The starting design is a 125-residue nanobody directed against a GIY-YIG nuclease family protein from Saprospirales, and it is not modelled in any reliable position on that target. All structures and effects described here are computed, not measured. Each variant is built on and compared with the reference, the best design up to that point. Substitutions are always in the binder, and numbering is sequential along each chain rather than by an antibody scheme.

Target sequence: MGLKVDRIYYSANEEAPNEGFTDVVVVLENGKQYIAAFFTYDHVMERRHQHLLNRQKCEGAYFWRKNMVLVEGCNLDVIREVVQCLIDEGEFLEAFEKI

Starting design: QVQLVETGGGLVQTGGSLRLSCKASGRTESILAVGWFRQAPGKERDFVAKIGRILGRTTYADSVKGRFTISRDNASNMVYLLMNNLKPEDTAVYYCAALTSVTGNSRTPENYDYWGQGTQVTVSS

Predicted starting complex, target first:
């Protein structure tokens, strides 16, 4: 199936790239929109440490979010390339939720 | 708004090596990936290799894995294809192409927006 992306943007927080987490919206040329939660590996490791200290998530034994994508960085250039990779692997529609 | 120019083609004996170069100019910041494709006489353009502009992730056709290496120099807007252990079946016109929008399959030549003029590679037996 040929997916053509019109635009990609941060859903709610312009500061998210600096925090290592962002919700990402992908808008297709046909107008359909999809959302996923992007996390840097560093941010997830930081959150795991806090879960250990606070005795949450089985003392940090796991980290989970619906529609989670782990990435090397949350800037738009990286996210564009990752979305292309997901499309190439046939994984985009499994990773992103339609909205 | 992206221009691509290939260089480095030529005649080489079986088992030999060549390095192709692709110089990008224009709105190079819009490039998501650069791919190499090849077209033998009477055949369709076939995927050879791809490299992502930001993360440098590489993808190769099965027929060239282990023999060809794609690489890049973002400072000079150059992408290279090092072709080792060349075989007569590698004979083709080689094209570099730029992908500038997120789209379907990046191994598919029809999804690439900009193309170079091509450079001939001929491998003699």
């Amino acid at each position: 199936m040929g997916l053509k992306v019109d635009r990609i943007y941060y859903s709610a927080n312009e500061e998210a790239p600096n925090e290592g987490f962002t919700d990402v919206v992908v808008v297709l040329e046909n107008g359909k929109q999809y959302i996923a939660a992007f996390f840097t590996y560093d941010h997830v490791m930081e959150r795991r440490h806090q879960h250990l200290l606070n005795r949450q998530k089985c003392e940090g034994a796991y980290f989970w979010r619906k529609n989670m994508v782990l990435v090397e960085g949350c800037n738009l250039d990286v996210i564009r390339e990752v979305v292309q990779c997901l499309i190439d692997e046939g994984e985009f529609l499994e990773a992103f939720e339609k909205i | 708004q992206v221009q691509l120019v290939e260089t480095g083609g030529g005649l080489v004996q079986t088992g030999g090596s060549l390095r192709l170069s692709c110089k990008a100019s224009g709105r190079t910041e819009s490039i998501l990936a650069v791919g190499w494709f090849r077209q033998a006489p009477g055949k369709e353009r076939d995927f050879v290799a791809k490299i992502g502009r930001i993360l440098g992730r590489t993808t190769y056709a099965d027929s060239v894995k282990g023999r060809f290496t794609i690489s890049r120099d973002n400072a000079s807007n150059m992408v290279y294809l090092l072709m080792n252990n060349l075989k007569p079946e590698d004979t083709a016109v080689y094209y570099c192409a730029a992908l500038t929008s997120v789209t379907g399959n990046s191994r598919t030549p029809e999804n690439y927006d900009y193309w170079g003029q091509g450079t001939q590679v001929t491998v003699s037996s």

## Variant 1: T103V

T103 lies in CDR3 and has no assignable contacts in the unplaced starting design. Here T103V raises predicted binding, and the variant becomes the reference. The binder now has a defined pose, with a backbone hydrogen bond between V103 and target Q84. Valine replaces threonine's hydroxyl with a methyl group, which may help the loop settle, although a backbone bond alone does not explain the gain.

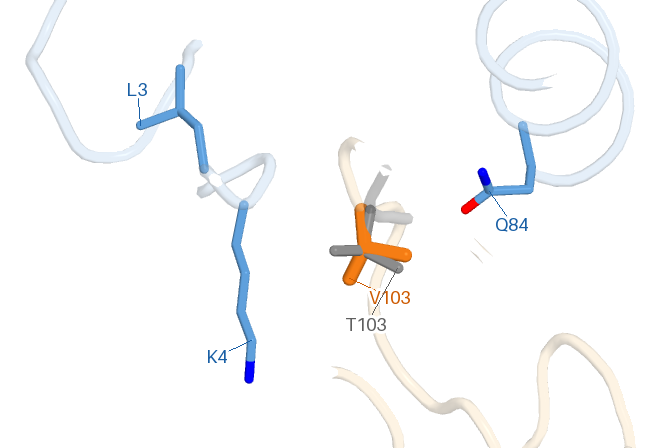
T103V near target L3, K4 and Q84, with the old side chain gray, the new one orange and target residues blue. Each close-up shows one of several predicted models, with close polar atoms joined by dashes; the description keeps to bonds found in a majority of the models.

## Variant 2: V103L/S106G

V103 makes that backbone bond, while S106, also in CDR3, rests against target Q84 and hydrogen-bonds to D88. Predicted affinity is greatly diminished relative to the reference, and the pose becomes uncertain. Glycine removes the hydroxyl and leucine reaches further than valine; either could be responsible.

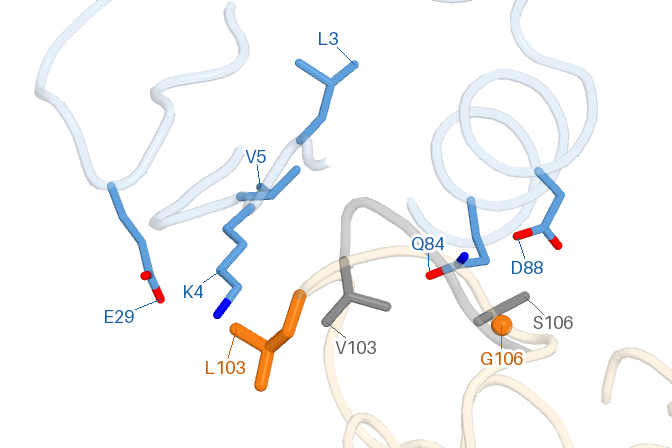
V103L/S106G with target K4, Q84 and D88.

## Variant 3: I54L/N111S

I54 in CDR2 packs against target D77 and has a backbone hydrogen bond to E81; N111 in CDR3 only grazes target G2 and K4. Introducing I54L/N111S is expected to lower binding sharply. No reliable pose remains. The more extensive contacts of I54 make its altered branching the likelier, but unproven, cause.

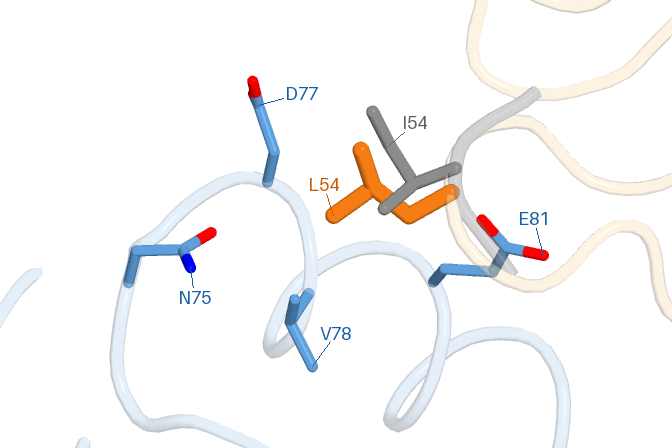
I54L near target D77, V78 and E81, overlaid on the reference pose.

## Variant 4: S106R

This substitution alone replaces the serine that contacts target Q84 and D88. Here S106R greatly lowers predicted binding, and the binder loses its placement. Arginine could in principle pair with D88, so the result suggests too little room for a long side chain.

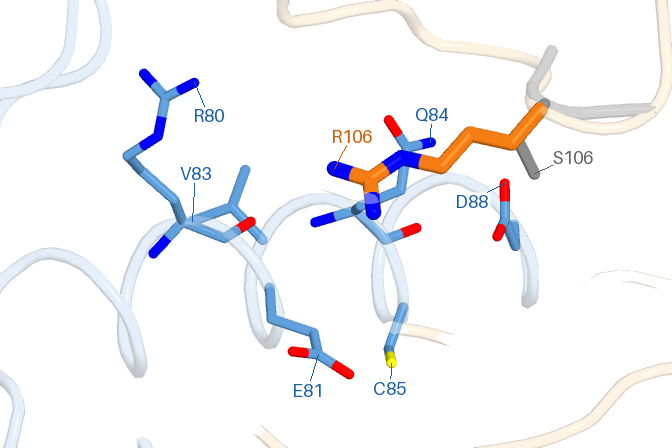
S106R near target Q84, C85 and D88, overlaid on the reference pose.

## Variant 5: R53W/S106T

R53 in CDR2 forms a salt bridge with target D77, and S106 hydrogen-bonds to target D88. Computed affinity falls far below that of the reference, with no dependable pose. Tryptophan cannot maintain the salt bridge, and threonine keeps a hydroxyl but adds a methyl that may crowd the site.

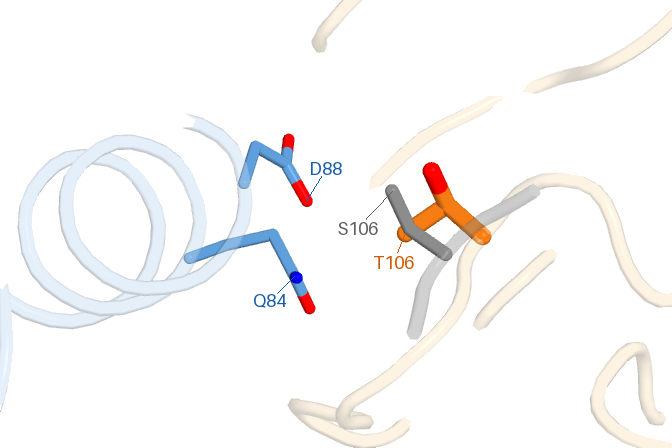
S106T with target Q84 and D88.

## Variant 6: G104D/N111D

G104 in CDR3 pairs backbone to backbone with target L3, and N111 lies at the edge of the interface. Introducing G104D/N111D is predicted to weaken binding severely, leaving the pose unresolved. A carboxylate near the nonpolar target residues L3 and I87 is plausibly costly, though the second new charge may contribute.

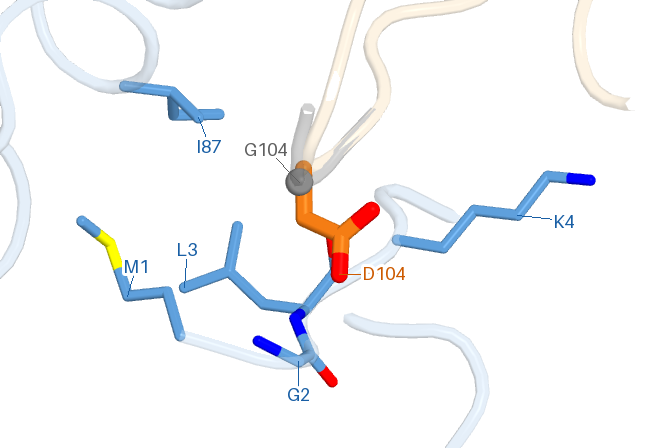
G104D with target L3, K4 and I87.

## Variant 7: L32Y/N111K

L32 in CDR1 lies against the target helix at R80, E81 and Q84, while N111 brushes target G2 and K4. Here L32Y/N111K sharply lowers modelled binding, and no clear pose emerges. Tyrosine may be too bulky against the helix, or lysine may be repelled by K4.

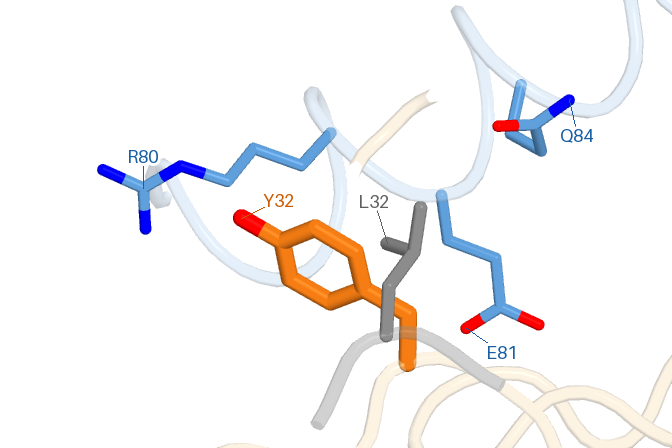
L32Y with target R80, E81 and Q84.

## Variant 8: L55Y/G104N

L55 in CDR2 packs against target V78 and E81, with a backbone hydrogen bond to E81; G104 pairs with target L3. Predicted affinity is much reduced, and the binder cannot be placed with confidence. An aromatic ring may fit poorly at 55, and an amide may be too polar at 104.

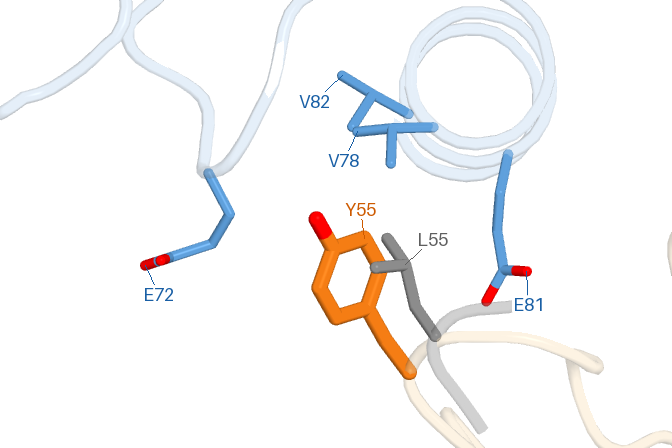
L55Y with target V78, E81 and V82.

## Variant 9: T100R/S106D

T100 in CDR3 has a backbone hydrogen bond to target R80, and S106 bonds to target D88. Introducing T100R/S106D is expected to reduce binding greatly. The pose is lost, possibly because each substitution puts a charge beside a like charge on the target.

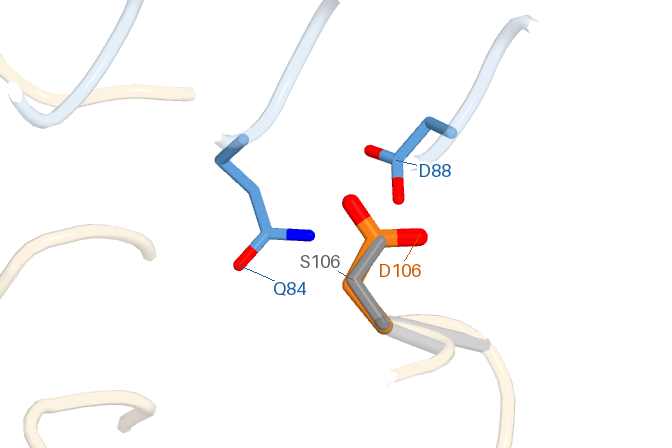
S106D near target Q84 and D88, overlaid on the reference pose.

## Variant 10: L99F/D113Q

In CDR3, L99 makes slight contact with target Q84 and D113 has no persistent partner. Here L99F/D113Q lowers predicted binding by a wide margin and leaves no trustworthy pose. The contacts do not explain this; the loop's own shape may be disturbed.

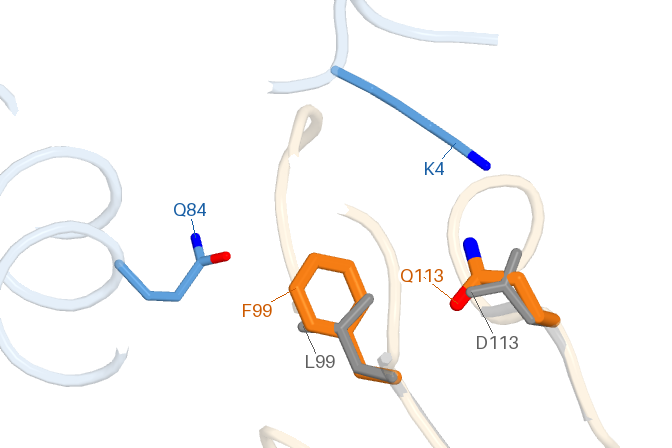
L99F/D113Q near target K4 and Q84, overlaid on the reference pose.

## Variant 11: S106D

Aspartate now replaces the serine beside target Q84 and D88 without an accompanying substitution. Computed affinity is far below that of the reference, and the pose is again undefined. S106D is therefore sufficient for a loss like that in variant 9, probably because a hydrogen-bond donor gives way to a carboxylate that repels D88.

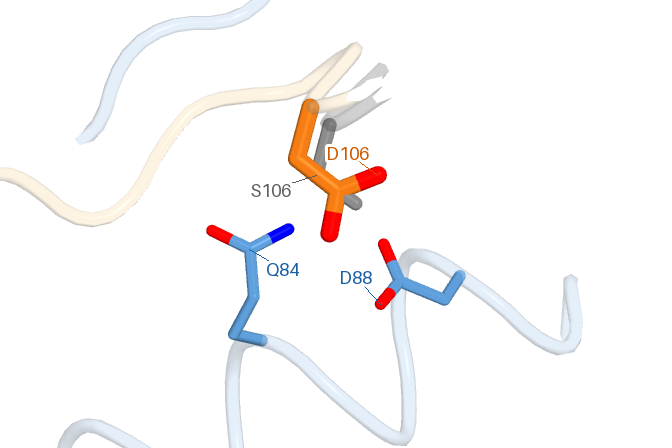
S106D with target Q84 and D88.

## Variant 12: L55N/E110Y

L55 covers target V78 and E81, whereas E110 in CDR3 makes no lasting contact. Introducing L55N/E110Y is predicted to lower binding steeply, with no settled pose. Loss of nonpolar packing at 55 is a reasonable explanation, though E110Y could act indirectly.

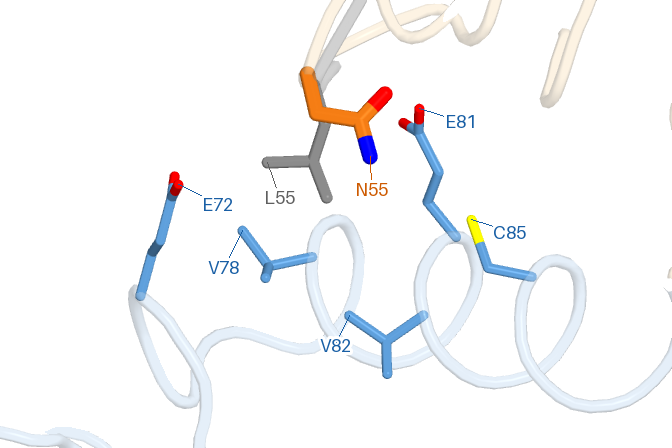
L55N near target V78, E81 and V82, overlaid on the reference pose.

## Variant 13: G56L/V102I

G56 in CDR2 just reaches target E81. V102 in CDR3 pairs backbone to backbone with target V5 and packs against V5, R80 and Q84. Here G56L/V102I greatly raises predicted binding, and the variant becomes the reference.

I102 keeps those contacts and adds target I8 and V83, suggesting that its extra carbon fills a hydrophobic recess. L56 remains marginal, but binder R53 gains a backbone hydrogen bond to target E81 and binder I54 now packs against it. A better-seated CDR2 may thus share the credit.

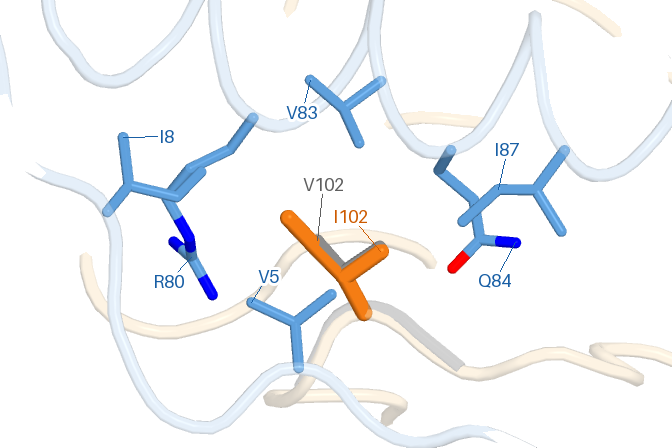
V102I with target V5, I8, R80, V83 and Q84.

## Variant 14: L32N/T100N

L32 packs against target R80, E81 and Q84, and T100 has its backbone bond to R80. Predicted affinity is greatly diminished against the new reference. N100 keeps the bond, but N32 only skims the three helix residues. Binder I54 also loses its packing on target E81, and binder I102 its packing on target I8. Removing leucine's nonpolar surface may loosen the whole interface, although T100N is not excluded.

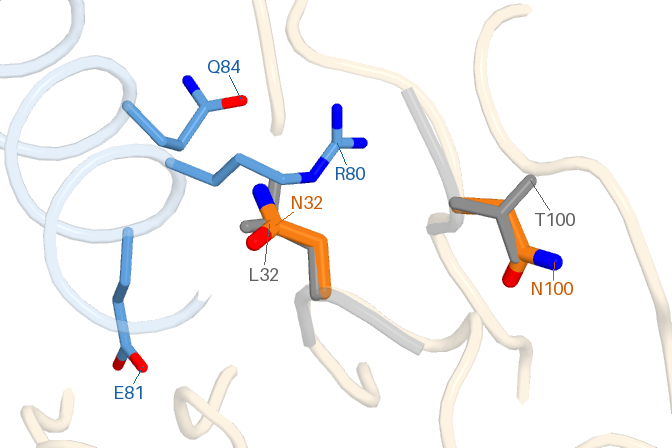
L32N/T100N with target R80, E81 and Q84.

## Variant 15: S30T/L55A

S30 in CDR1 lightly touches target R80, while L55 packs against target E81 and bonds to it through the backbone. Introducing S30T/L55A is expected to lower binding. The binder adopts a different pose, in which A55 packs against target T22 and F39 and has a backbone hydrogen bond to D23, and T30 grazes target I99. Alanine may be too small to hold CDR2 on the helix.

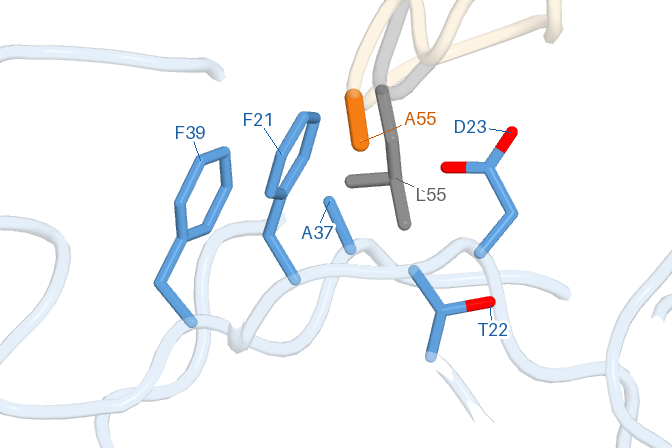
L55A near target T22, D23 and F39, with the earlier binder overlaid on the new pose.

## Variant 16: V103L/G104Q

V103 packs against target K4 and has a backbone bond to Q84; G104 pairs with target L3. Here V103L/G104Q greatly lowers modelled binding, and the pose becomes indeterminate. Both variants containing V103L fare poorly, as do all three with a polar residue at 104, so either substitution could be the cause.

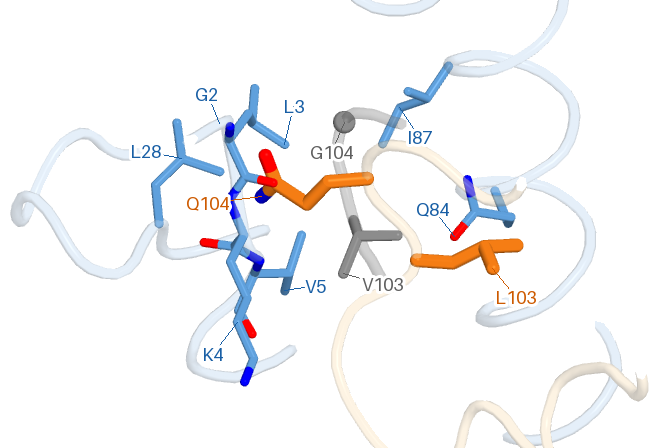
V103L/G104Q near target L3, K4, Q84 and I87, overlaid on the reference pose.

## Variant 17: S30T/L55G

S30 again gives up its place at the rim by target R80, and L55 its place against target E81. Computed affinity is far below that of the reference, with no convincing pose. The loss exceeds that in variant 15, which differs only by alanine at 55, so complete removal of the side chain, or added flexibility, appears to cost more.

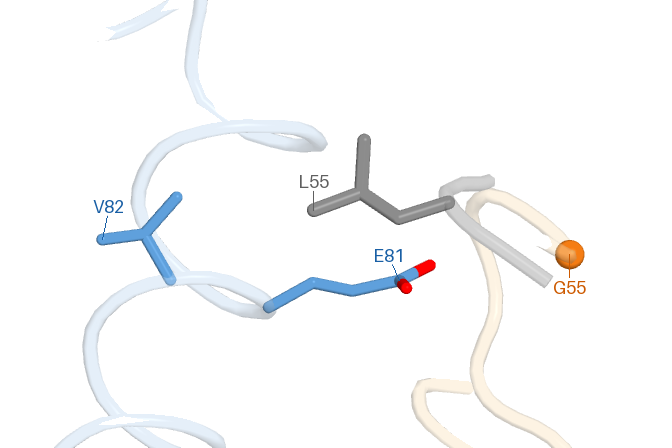
L55G near target E81 and V82, overlaid on the reference pose.

## Variant 18: L55I/G104F

L55 contacts target E81, and G104 offers only its backbone to target L3. Introducing L55I/G104F is predicted to raise binding, and the variant becomes the reference.

I55 keeps the E81 contacts and also reaches target V82. F104 preserves the backbone pairing and packs against target L3, L28, I87 and F92, while binder R57 gains a salt bridge to target D88. The ring appears to occupy a hydrophobic pocket that glycine leaves empty, which would also account for the poor showing of polar residues here. Neither substitution is tested alone.

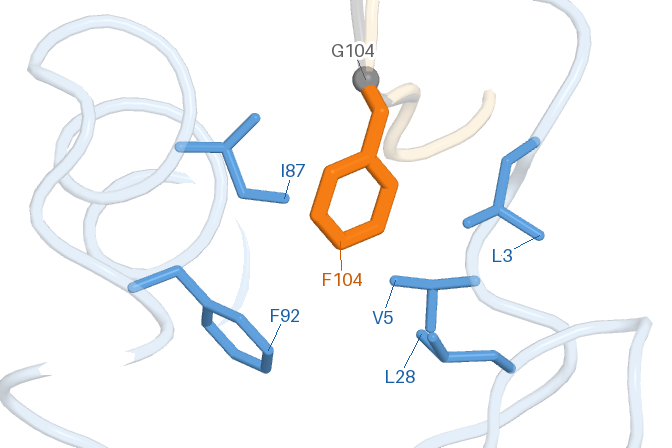
G104F with target L3, L28, I87 and F92.

## Variant 19: R53F/F104I

R53 has a salt bridge to target D77 and a backbone bond to E81, and F104 sits among target L3, L28, I87 and F92. Here R53F/F104I sharply lowers predicted binding. Both backbone bonds survive, but F53 cannot form the salt bridge and I104 packs only against L3. Binder R57 also loses its salt bridge to target D88 and its packing on E89. The lost charge pairs and the underfilled pocket probably both matter.

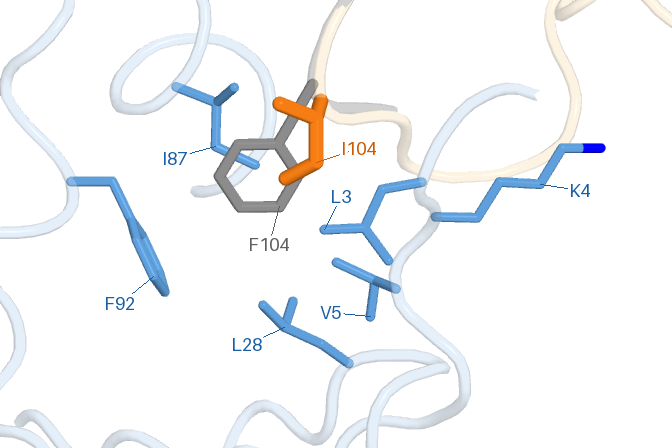
F104I with target L3, L28, I87 and F92.

## The final design and the target's preferences

The best design overall is variant 18, carrying L55I/G56L/V102I/T103V/G104F. Its predicted binding is far better than that of the starting design, although the modelled interface is only moderately certain.

Final design: QVQLVETGGGLVQTGGSLRLSCKASGRTESILAVGWFRQAPGKERDFVAKIGRIILRTTYADSVKGRFTISRDNASNMVYLLMNNLKPEDTAVYYCAALTSIVFNSRTPENYDYWGQGTQVTVSS

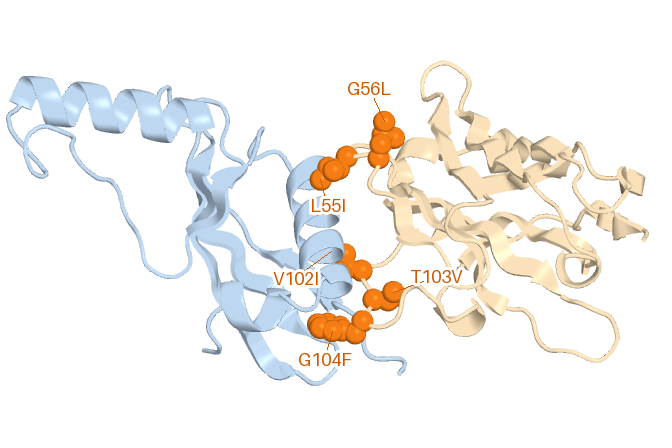
The final complex, with the target pale blue, the binder pale orange and side chains that differ from the start as orange spheres.

The predictions favor a binder that engages both the target's N-terminal segment and its helix from D77 to E89. In CDR3, binder positions 102 and 104 pair with the backbone of target V5 and L3 and suit nonpolar side chains: isoleucine at 102, against target V5 and V83, and phenylalanine at 104, against target L3, L28, I87 and F92. Valine is preferred between them. Along the helix, the favored binder residues are the aliphatic L32, I54 and I55, all packed around target E81.

The helix's acidic residues are best met by positive charges and a small hydrogen-bond donor. Binder R53 pairs with target D77, binder K50 with D88, and binder R57 with D88 and E89, while binder S106 hydrogen-bonds to D88.

The clearest substitutions to avoid are arginine and aspartate at 106, each unfavorable by itself. On the weaker evidence of paired substitutions, the predictions also disfavor polar residues or isoleucine at 104, leucine at 103, aromatic replacements for R53, tyrosine or asparagine at 32, and small, polar or aromatic residues at 55.